User: The surface this nanobody covers is a patch of strands bordered by loops, on PTS glucose transporter subunit IIA from Paenibacillus psychroresistens.

Target sequence: MGMKQTIAIASPLSGEVIRLEQVPDQAFALKHMGDGVAIIPTNGRLLAPFDGIVLHLVSTKHAIIIQHASGLQLLVHFGLNTVGLQGDGFIAHVANGDQVSAGQLMMEIDLEYIQSLGYSTWTPIVVANEDYRVEIDSDYKTVLAGDSGMMNVVLPV

Starting nanobody: QVQLVESGGRLVQTGGSLRLSCAASGDISSTAAMGWFRQAPGKEREFVAAIRLRSGRTYYADSVAGRFTISRDNAKNTVALQMNSLKPEDTAIYYCAASPGPVLGFLEPYWGQGTQVTVSS

Folding the sequences together gives this model.
């Protein structure tokens, strides 16, 4: 039948969920990188949002893509313009190609250090592939890493 | 491995038009997006335009929206950037970029060598 299938994306970070359009970076706010939300994090422990594979941890460690078994690819981009840190402030506990389990610690981000250098910690979380539609039920809420219902993604039929 | 070769950059007058081309070779079957970035002297490389290869959906930086058009010729693995109403601010080296897999974003993309566009007043 033509039933709609959705994936509930657990939050990978603790913090305040905001609309992607509020991010002061056009690549994210205009959804050039994909649709999703952003988090203003309260701590820097990044947990896997689902069972999956580390598809792409960038060499500068400021962004990671995790792939779900459905093919959904979730991009987490730590802060804004943070490529300029060249990995400083980021500790990775995973590598490209690793299997991860929901709730597994993947990264530690030193939020206070990054802020002390003048960088924003606002973290876009976007679906990086086409044909997956993001549904967001609430405008704002506070989440803990691992909380369900940050956003829902409708699978392509 | 993907190789990208840009062409078409030259000197043009303000208000003029120019078409850039980027030919892709190698295995682009998994590449989800291609696009254009530019770098003016003394500035950081900035996003200009992107096209999603499967859907054909396009994206533009605000500074070029309405003036530039990105397009793809699937039969030739070529992406083009039509630039109209050029301004001196558009002077830059223009780089073609390709995503390194099914990801739409340009995280550590493949880059072309760049092509110089100079817009004189």
């Amino acid at each position: 039948m033509g039933m709609k299938q959705t994936i509930a994306i657990a939050s990978p970070l603790s913090g305040e969920v905001i609309r992607l359009e509020q991010v002061p970076d056009q690549a994210f706010a205009l959804k050039h990188m994909g649709d999703g939300v952003a988090i203003i994090p309260t701590n820097g422990r990044l947990l896997a949002p689902f069972d999956g594979i580390v598809l792409h941890l960038v060499s500068t460690k400021h962004a990671i893509i995790i792939q779900h078994a459905s093919g959904l690819q979730l991009l987490v981009h730590f802060g804004l313009n943070t490529v300029g840190l060249q990995g400083d402030g980021f500790i990775a506990h995973v590598a490209n190609g690793d299997q991860v389990s929901a709730g597994q610690l993947m990264m530690e981000i030193d939020l206070e250090y990054i802020q002390s250098l003048g960088y924003s910690t606002w973290t876009p979380i976007v679906v990086a592939n086409e044909d997956y539609r993001v549904e967001i039920d609430s405008d704002y809420k506070t989440v803990l890493a691992g909380d369900s219902g940050m956003m829902n993604v409708v699978l392509p039929v | 491995q993907v190789q990208l070769v840009e062409s078409g950059g030259r000197l043009v007058q303000t208000g003029g038009s120019l078409r850039l081309s980027c030919a892709a070779s190698g295995d682009i079957s998994s590449t989800a997006a291609m696009g254009w970035f530019r770098q003016a002297p003394g500035k950081e490389r900035e996003f200009v335009a992107a096209i999603r290869l499967r859907s054909g959906r396009t994206y533009y930086a605000d500074s070029v929206a309405g003036r530039f058009t990105i397009s793809r010729d699937n039969a030739k693995n070529t992406v083009a950037l039509q630039m109209n109403s050029l301004k001196p601010e558009d002077t830059a080296i223009y780089y073609c970029a390709a995503s390194p897999g099914p990801v739409l974003g340009f995280l550590e993309p493949y880059w072309g060598q760049g092509t110089q566009v100079t817009v004189s007043s």

How do they meet, numbering each chain sequentially?

Model: All structures and binding outcomes here are computed, and none has been measured. The binder's CDR3 lies across target strand residues A63, I65 and L75, reaching H56 and S59 on one side and A128 on the other. Its CDR2 meets target loop residues H32, E130 and D131.

User: Is S55P, in the binder's CDR2, likely to make it stickier?

Model: No, likely less sticky. Binder S55 hydrogen-bonds to target E130, and the variant has no reliable pose. Proline removes the hydroxyl and restricts the backbone, either of which could matter.

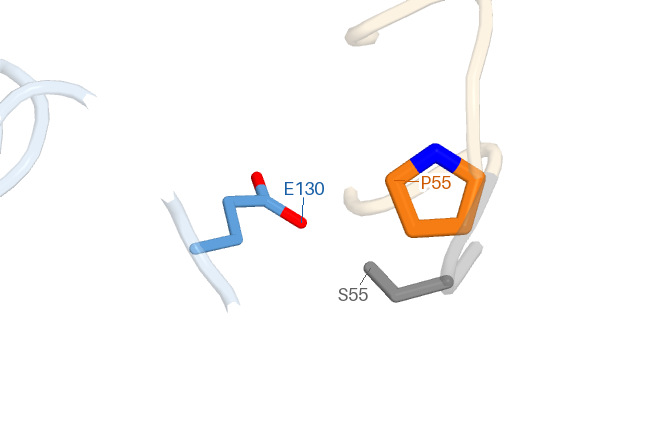
S55P near target E130, with the old side chain gray, the new one orange and target residues blue. Dashes in these pictures mark polar contacts in a single prediction; the text goes by what most predictions agree on, which may be fewer bonds.

User: Would R52S/L107N be expected to mature affinity?

Model: No, it is predicted to erode it. Binder R52 rests against target E130, while L107 in CDR3 covers target A63, I65 and L75. The variant cannot be placed with confidence. Asparagine seems poorly suited to that hydrophobic patch, but losing the arginine may also count.

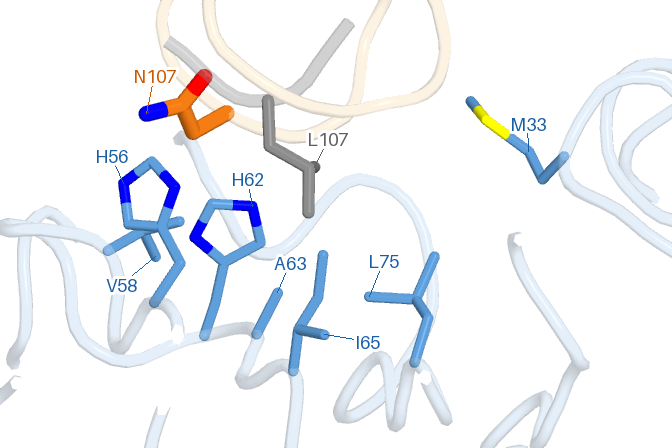
L107N with target V58, A63, I65 and L75.

User: Is E108S predicted to be beneficial, detrimental or neutral?

Model: Detrimental, by prediction. Binder E108 lies against target V58 and hydrogen-bonds to H56 and S59, including the S59 backbone. The new pose is uncertain, but serine probably lacks the reach and the carboxylate this network needs.

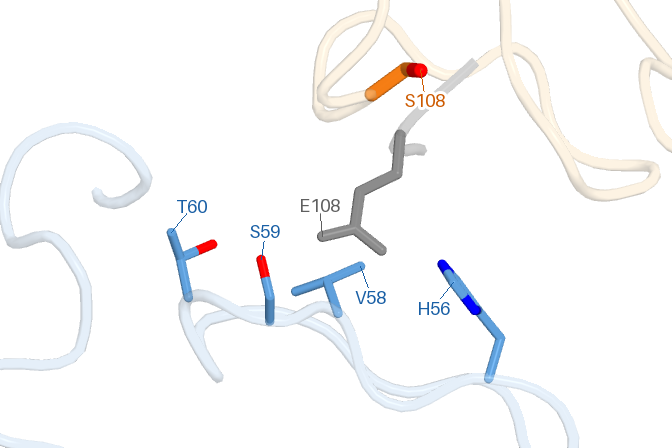
E108S with target H56, V58, S59 and T60.

User: Does the modelled V103F/L104F variant gain or lose affinity?

Model: It is predicted to lose affinity. Binder V103 touches target I65, and L104 runs along target A128 to E130, pairing backbones with A128. No dependable pose emerges. The rings may crowd this stretch of CDR3, though neither is tested alone.

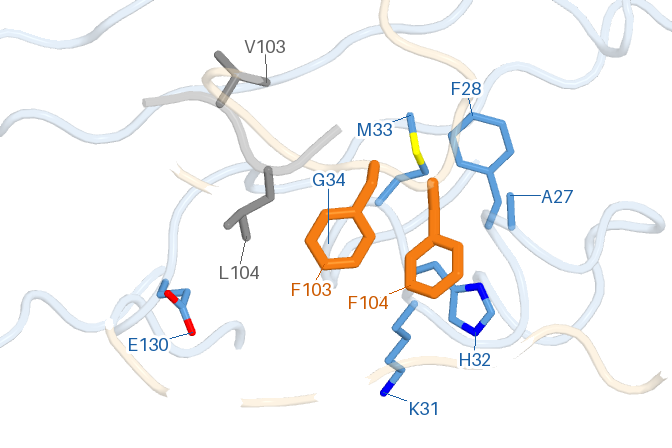
V103F/L104F laid onto the parent's pose, near target H32, M33 and E130.

User: Does V103S/L107R improve the modelled fit?

Model: No, predicted binding worsens. Both original binder side chains touch target I65, and L107 also covers A63 and L75. The variant's placement is unresolved, but a hydroxyl and a charge are plausibly poor substitutes on this greasy surface.

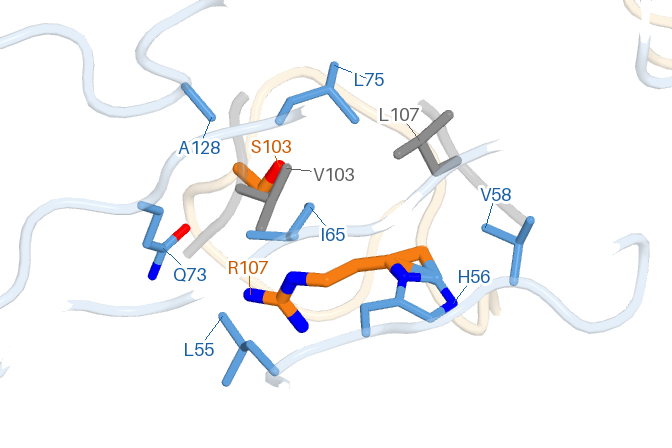
V103S/L107R with target V58, I65, L75 and A128.

User: Is Y59Q likely to tighten binding?

Model: No, it likely loosens it. Binder Y59, in CDR2, leans on target H32. The glutamine variant has no trustworthy pose, and I infer that the histidine favors a broad ring over a flexible amide.

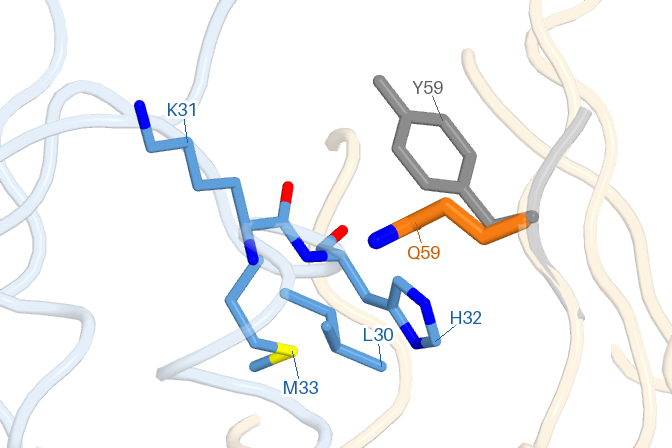
Y59Q laid onto the parent's pose, near target K31, H32 and M33.

User: Would G101F/V103N count as affinity-maturing in the predictions?

Model: Yes, predicted affinity rises. Binder G101 has no consistent contact, whereas F101 settles against target L55, H56 and I65. Binder position 103 moves from target I65 to M33. The ring plausibly takes over and extends the valine's hydrophobic coverage, though the changes share the credit. This becomes the parent sequence.

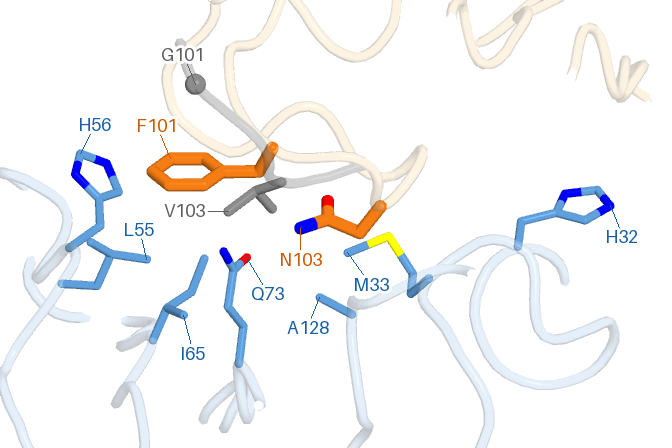
G101F/V103N with target M33, L55, H56 and I65, the old binder laid onto the new pose.

User: Which predicted label fits R52W/E108V: beneficial, detrimental or neutral?

Model: Strongly detrimental, in the prediction. In this parent, binder R52 forms a salt bridge with target E130, and E108 still bonds to target H56 and S59. The variant finds no convincing pose, perhaps because both charged groups give way to hydrophobic ones.

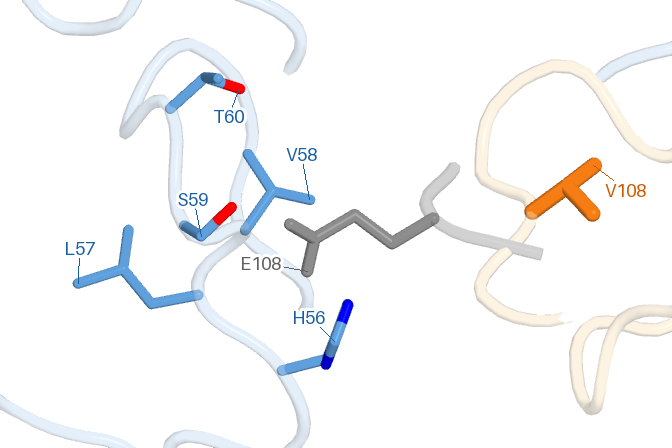
E108V laid onto the parent's pose, near target H56, V58 and S59.

User: Is F106Q expected to gain or lose affinity?

Model: It is expected to lose a great deal. Binder F106 has no persistent target contact in this parent, and the variant's pose is unclear, so contacts do not explain the drop.

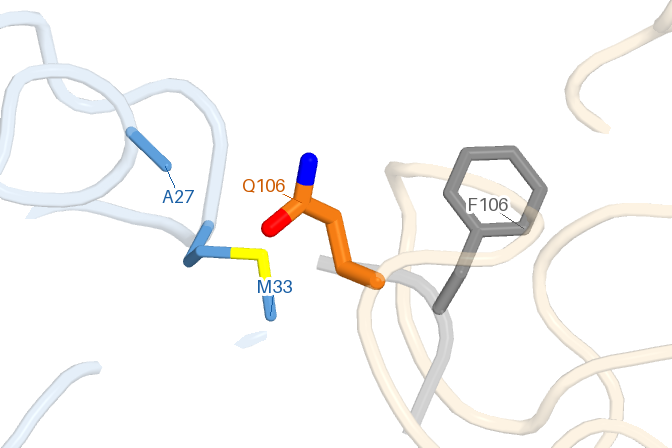
F106Q near target A27 and M33.

User: Does N103R/L104H make the predicted interface more complementary?

Model: No, modelled binding worsens. Binder N103 touches target M33, while L104 now sits against target H32 and shares a backbone hydrogen bond with it. With no firm pose for the variant, I can only suggest that these bulky polar residues fit badly there.

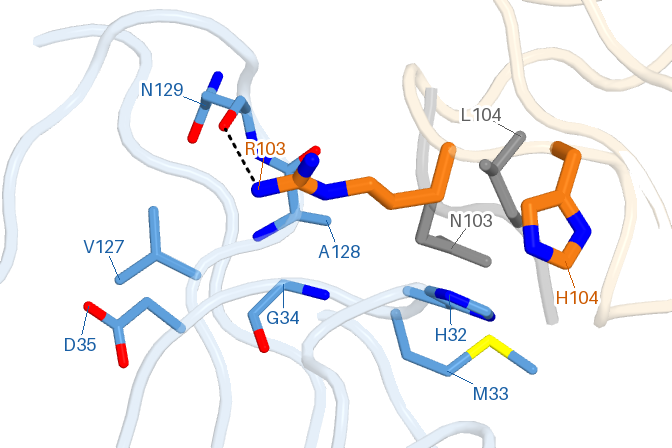
N103R/L104H with target H32, M33, G34 and A128.

User: Is S55G/N103R likely to be stickier?

Model: No, likely far less sticky. Binder S55 bonds to target E130 and N103 touches target M33, but the variant's position is indeterminate. Glycine has no hydroxyl to offer. N103R also appears in the previous step, making it suspect without isolating it.

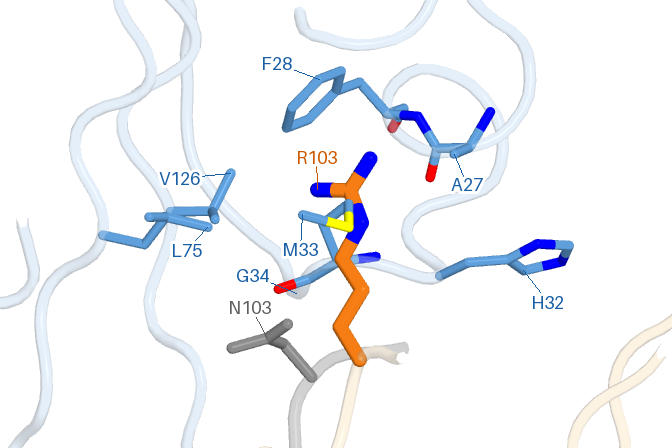
N103R laid onto the parent's pose, near target H32, M33 and G34.

User: Would P100R/L104A be predicted to mature affinity?

Model: Yes, predicted affinity rises greatly, and this becomes the parent sequence. Binder position 100 has no steady contact before or after, while the backbone bond at 104 switches from target H32 to A128.

The pose shifts. Binder framework residue E44 gains a hydrogen bond to target N81, and F47 meets target Q26 and A27. Meanwhile, binder F101 leaves target L55 and I65, and N103 leaves M33. Removing a proline and trimming a side chain may let CDR3 reseat itself, but their effects cannot be separated.

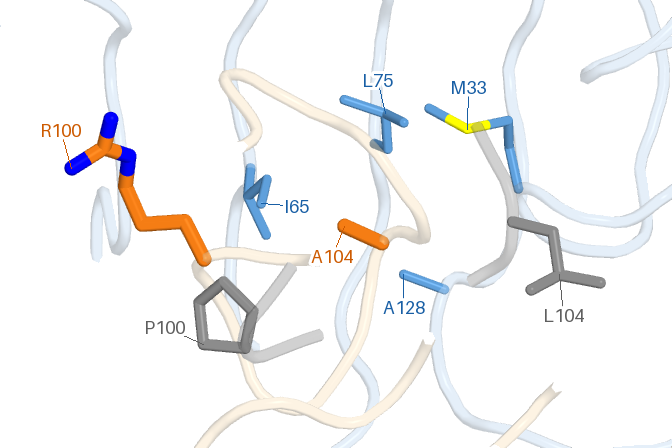
P100R/L104A with target M33, I65, L75 and A128, the old binder laid onto the new pose.

User: How do the predictions label L107T?

Model: Strongly detrimental. Binder L107 now covers target V58, I65 and L75, and the variant cannot be positioned reliably. Threonine is shorter and more polar, so it probably covers this patch poorly, consistent with the earlier pairs containing asparagine or arginine here.

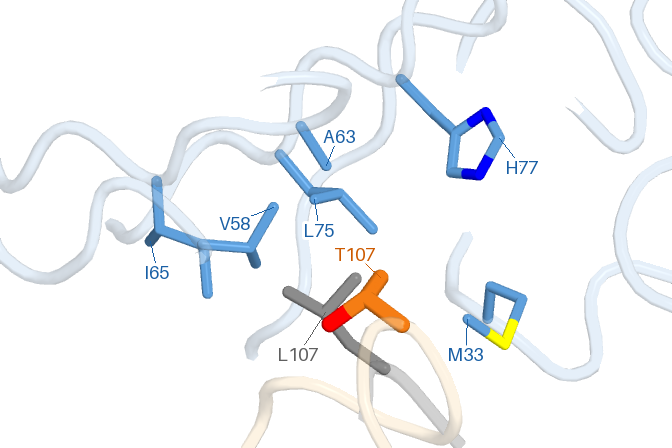
L107T with target V58, A63, I65 and L75.

User: Does R57N/E108K gain or lose predicted affinity?

Model: It loses heavily in the prediction. Binder R57, in CDR2, forms a salt bridge with target D131, while E108 touches target V58 and bonds to the S59 backbone. No clear pose results. Asparagine drops the positive charge and lysine cannot accept a hydrogen bond, so either could be responsible.

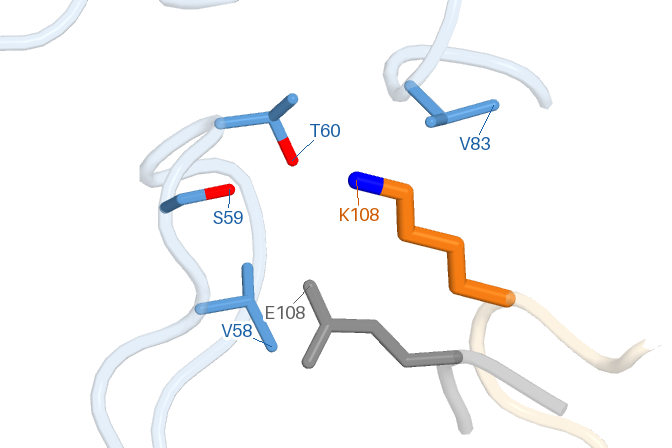
E108K with target V58, S59 and T60.

User: Does F101L/E108W improve modelled complementarity?

Model: No, predicted binding worsens sharply. Binder F101 rests on target H56, and E108 holds target V58 and S59. The variant's pose is doubtful. Tryptophan cannot mimic a carboxylate, though the missing ring at 101 may contribute too.

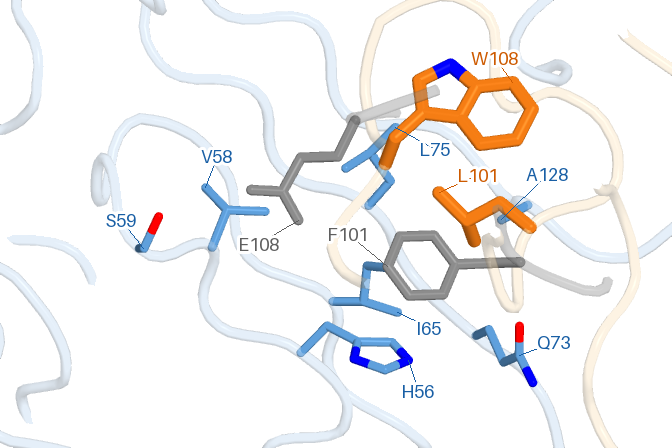
F101L/E108W with target H56, V58, S59 and I65.

User: Is P102A/G105I likely to make the binder stickier?

Model: Yes, likely stickier, and it is carried forward. Binder P102 has no regular contact, whereas A102 meets target A128. Binder G105 grazes target H32 and M33, and I105 only brushes M33.

The pose moves again. Binder F101 regains target L55 and I65, and N103 pairs backbones with target A128, while the framework contacts with target N81, Q26 and A27 disappear. Replacing proline may free the backbone for this pairing, but neither change is isolated.

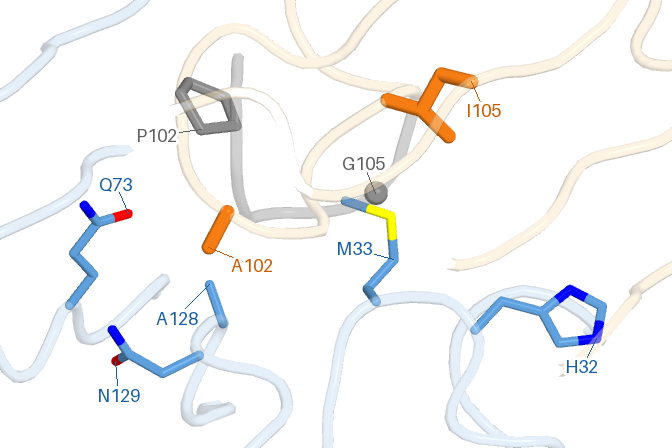
P102A/G105I with target H32, M33, A128 and N129.

User: Would F106Q be expected to mature affinity in this parent sequence?

Model: Yes, predicted affinity improves, and the change is kept. Binder F106 lies against target A27 and M33, while Q106 only skims M33. Elsewhere, binder R100 gains a hydrogen bond to the backbone of target L55, so the benefit may be indirect. The same change is strongly unfavorable in an earlier parent, which suggests its effect depends on the surrounding loop.

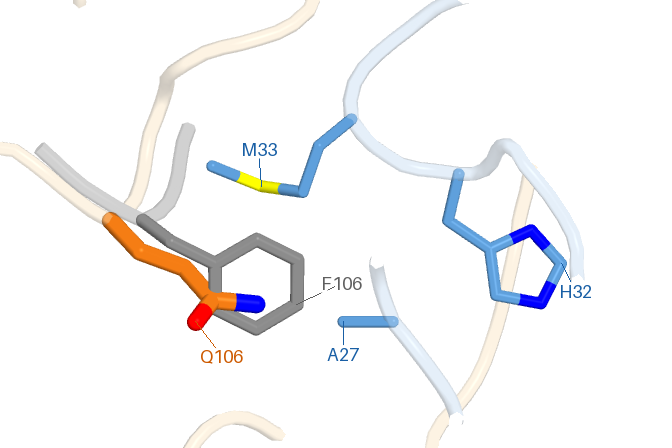
F106Q with target A27, H32 and M33.

User: Which design comes out best?

Model: The one carrying P100R/G101F/P102A/V103N/L104A/G105I/F106Q, all in CDR3. Its predicted binding is far better than the start's, and its modelled interface is confident.

Final sequence: QVQLVESGGRLVQTGGSLRLSCAASGDISSTAAMGWFRQAPGKEREFVAAIRLRSGRTYYADSVAGRFTISRDNAKNTVALQMNSLKPEDTAIYYCAASRFANAIQLEPYWGQGTQVTVSS

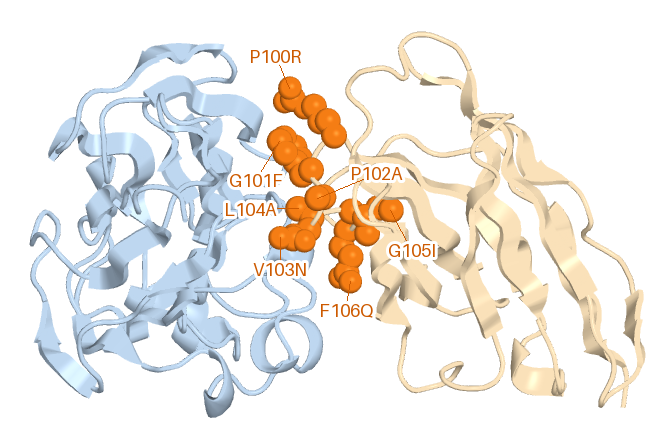
The whole final complex, with the target pale blue, the binder pale orange and side chains that differ from the start as orange spheres.

User: What does this target want from a binder?

Model: The predictions favor hydrophobic cover on its strands: binder F101 over target L55, H56, I65 and Q73, and L107 over V58, A63 and L75. Beside these, they favor glutamate at binder 108, bonding to target H56 and S59. Binder A102 and N103 pair backbones with target A128, and R100 reaches the backbone of target L55.

In CDR2, they favor keeping R54 and R57 for salt bridges with target D131 and E130, S55 for its hydrogen bond to E130, and R52 and Y59 against target H32.

They disfavor polar residues at binder 107 and replacing E108, S55 or Y59. Bulky replacements at 103 and 104 also fare poorly, though only in paired changes. Position 106 has no fixed preference and needs judging within its own loop.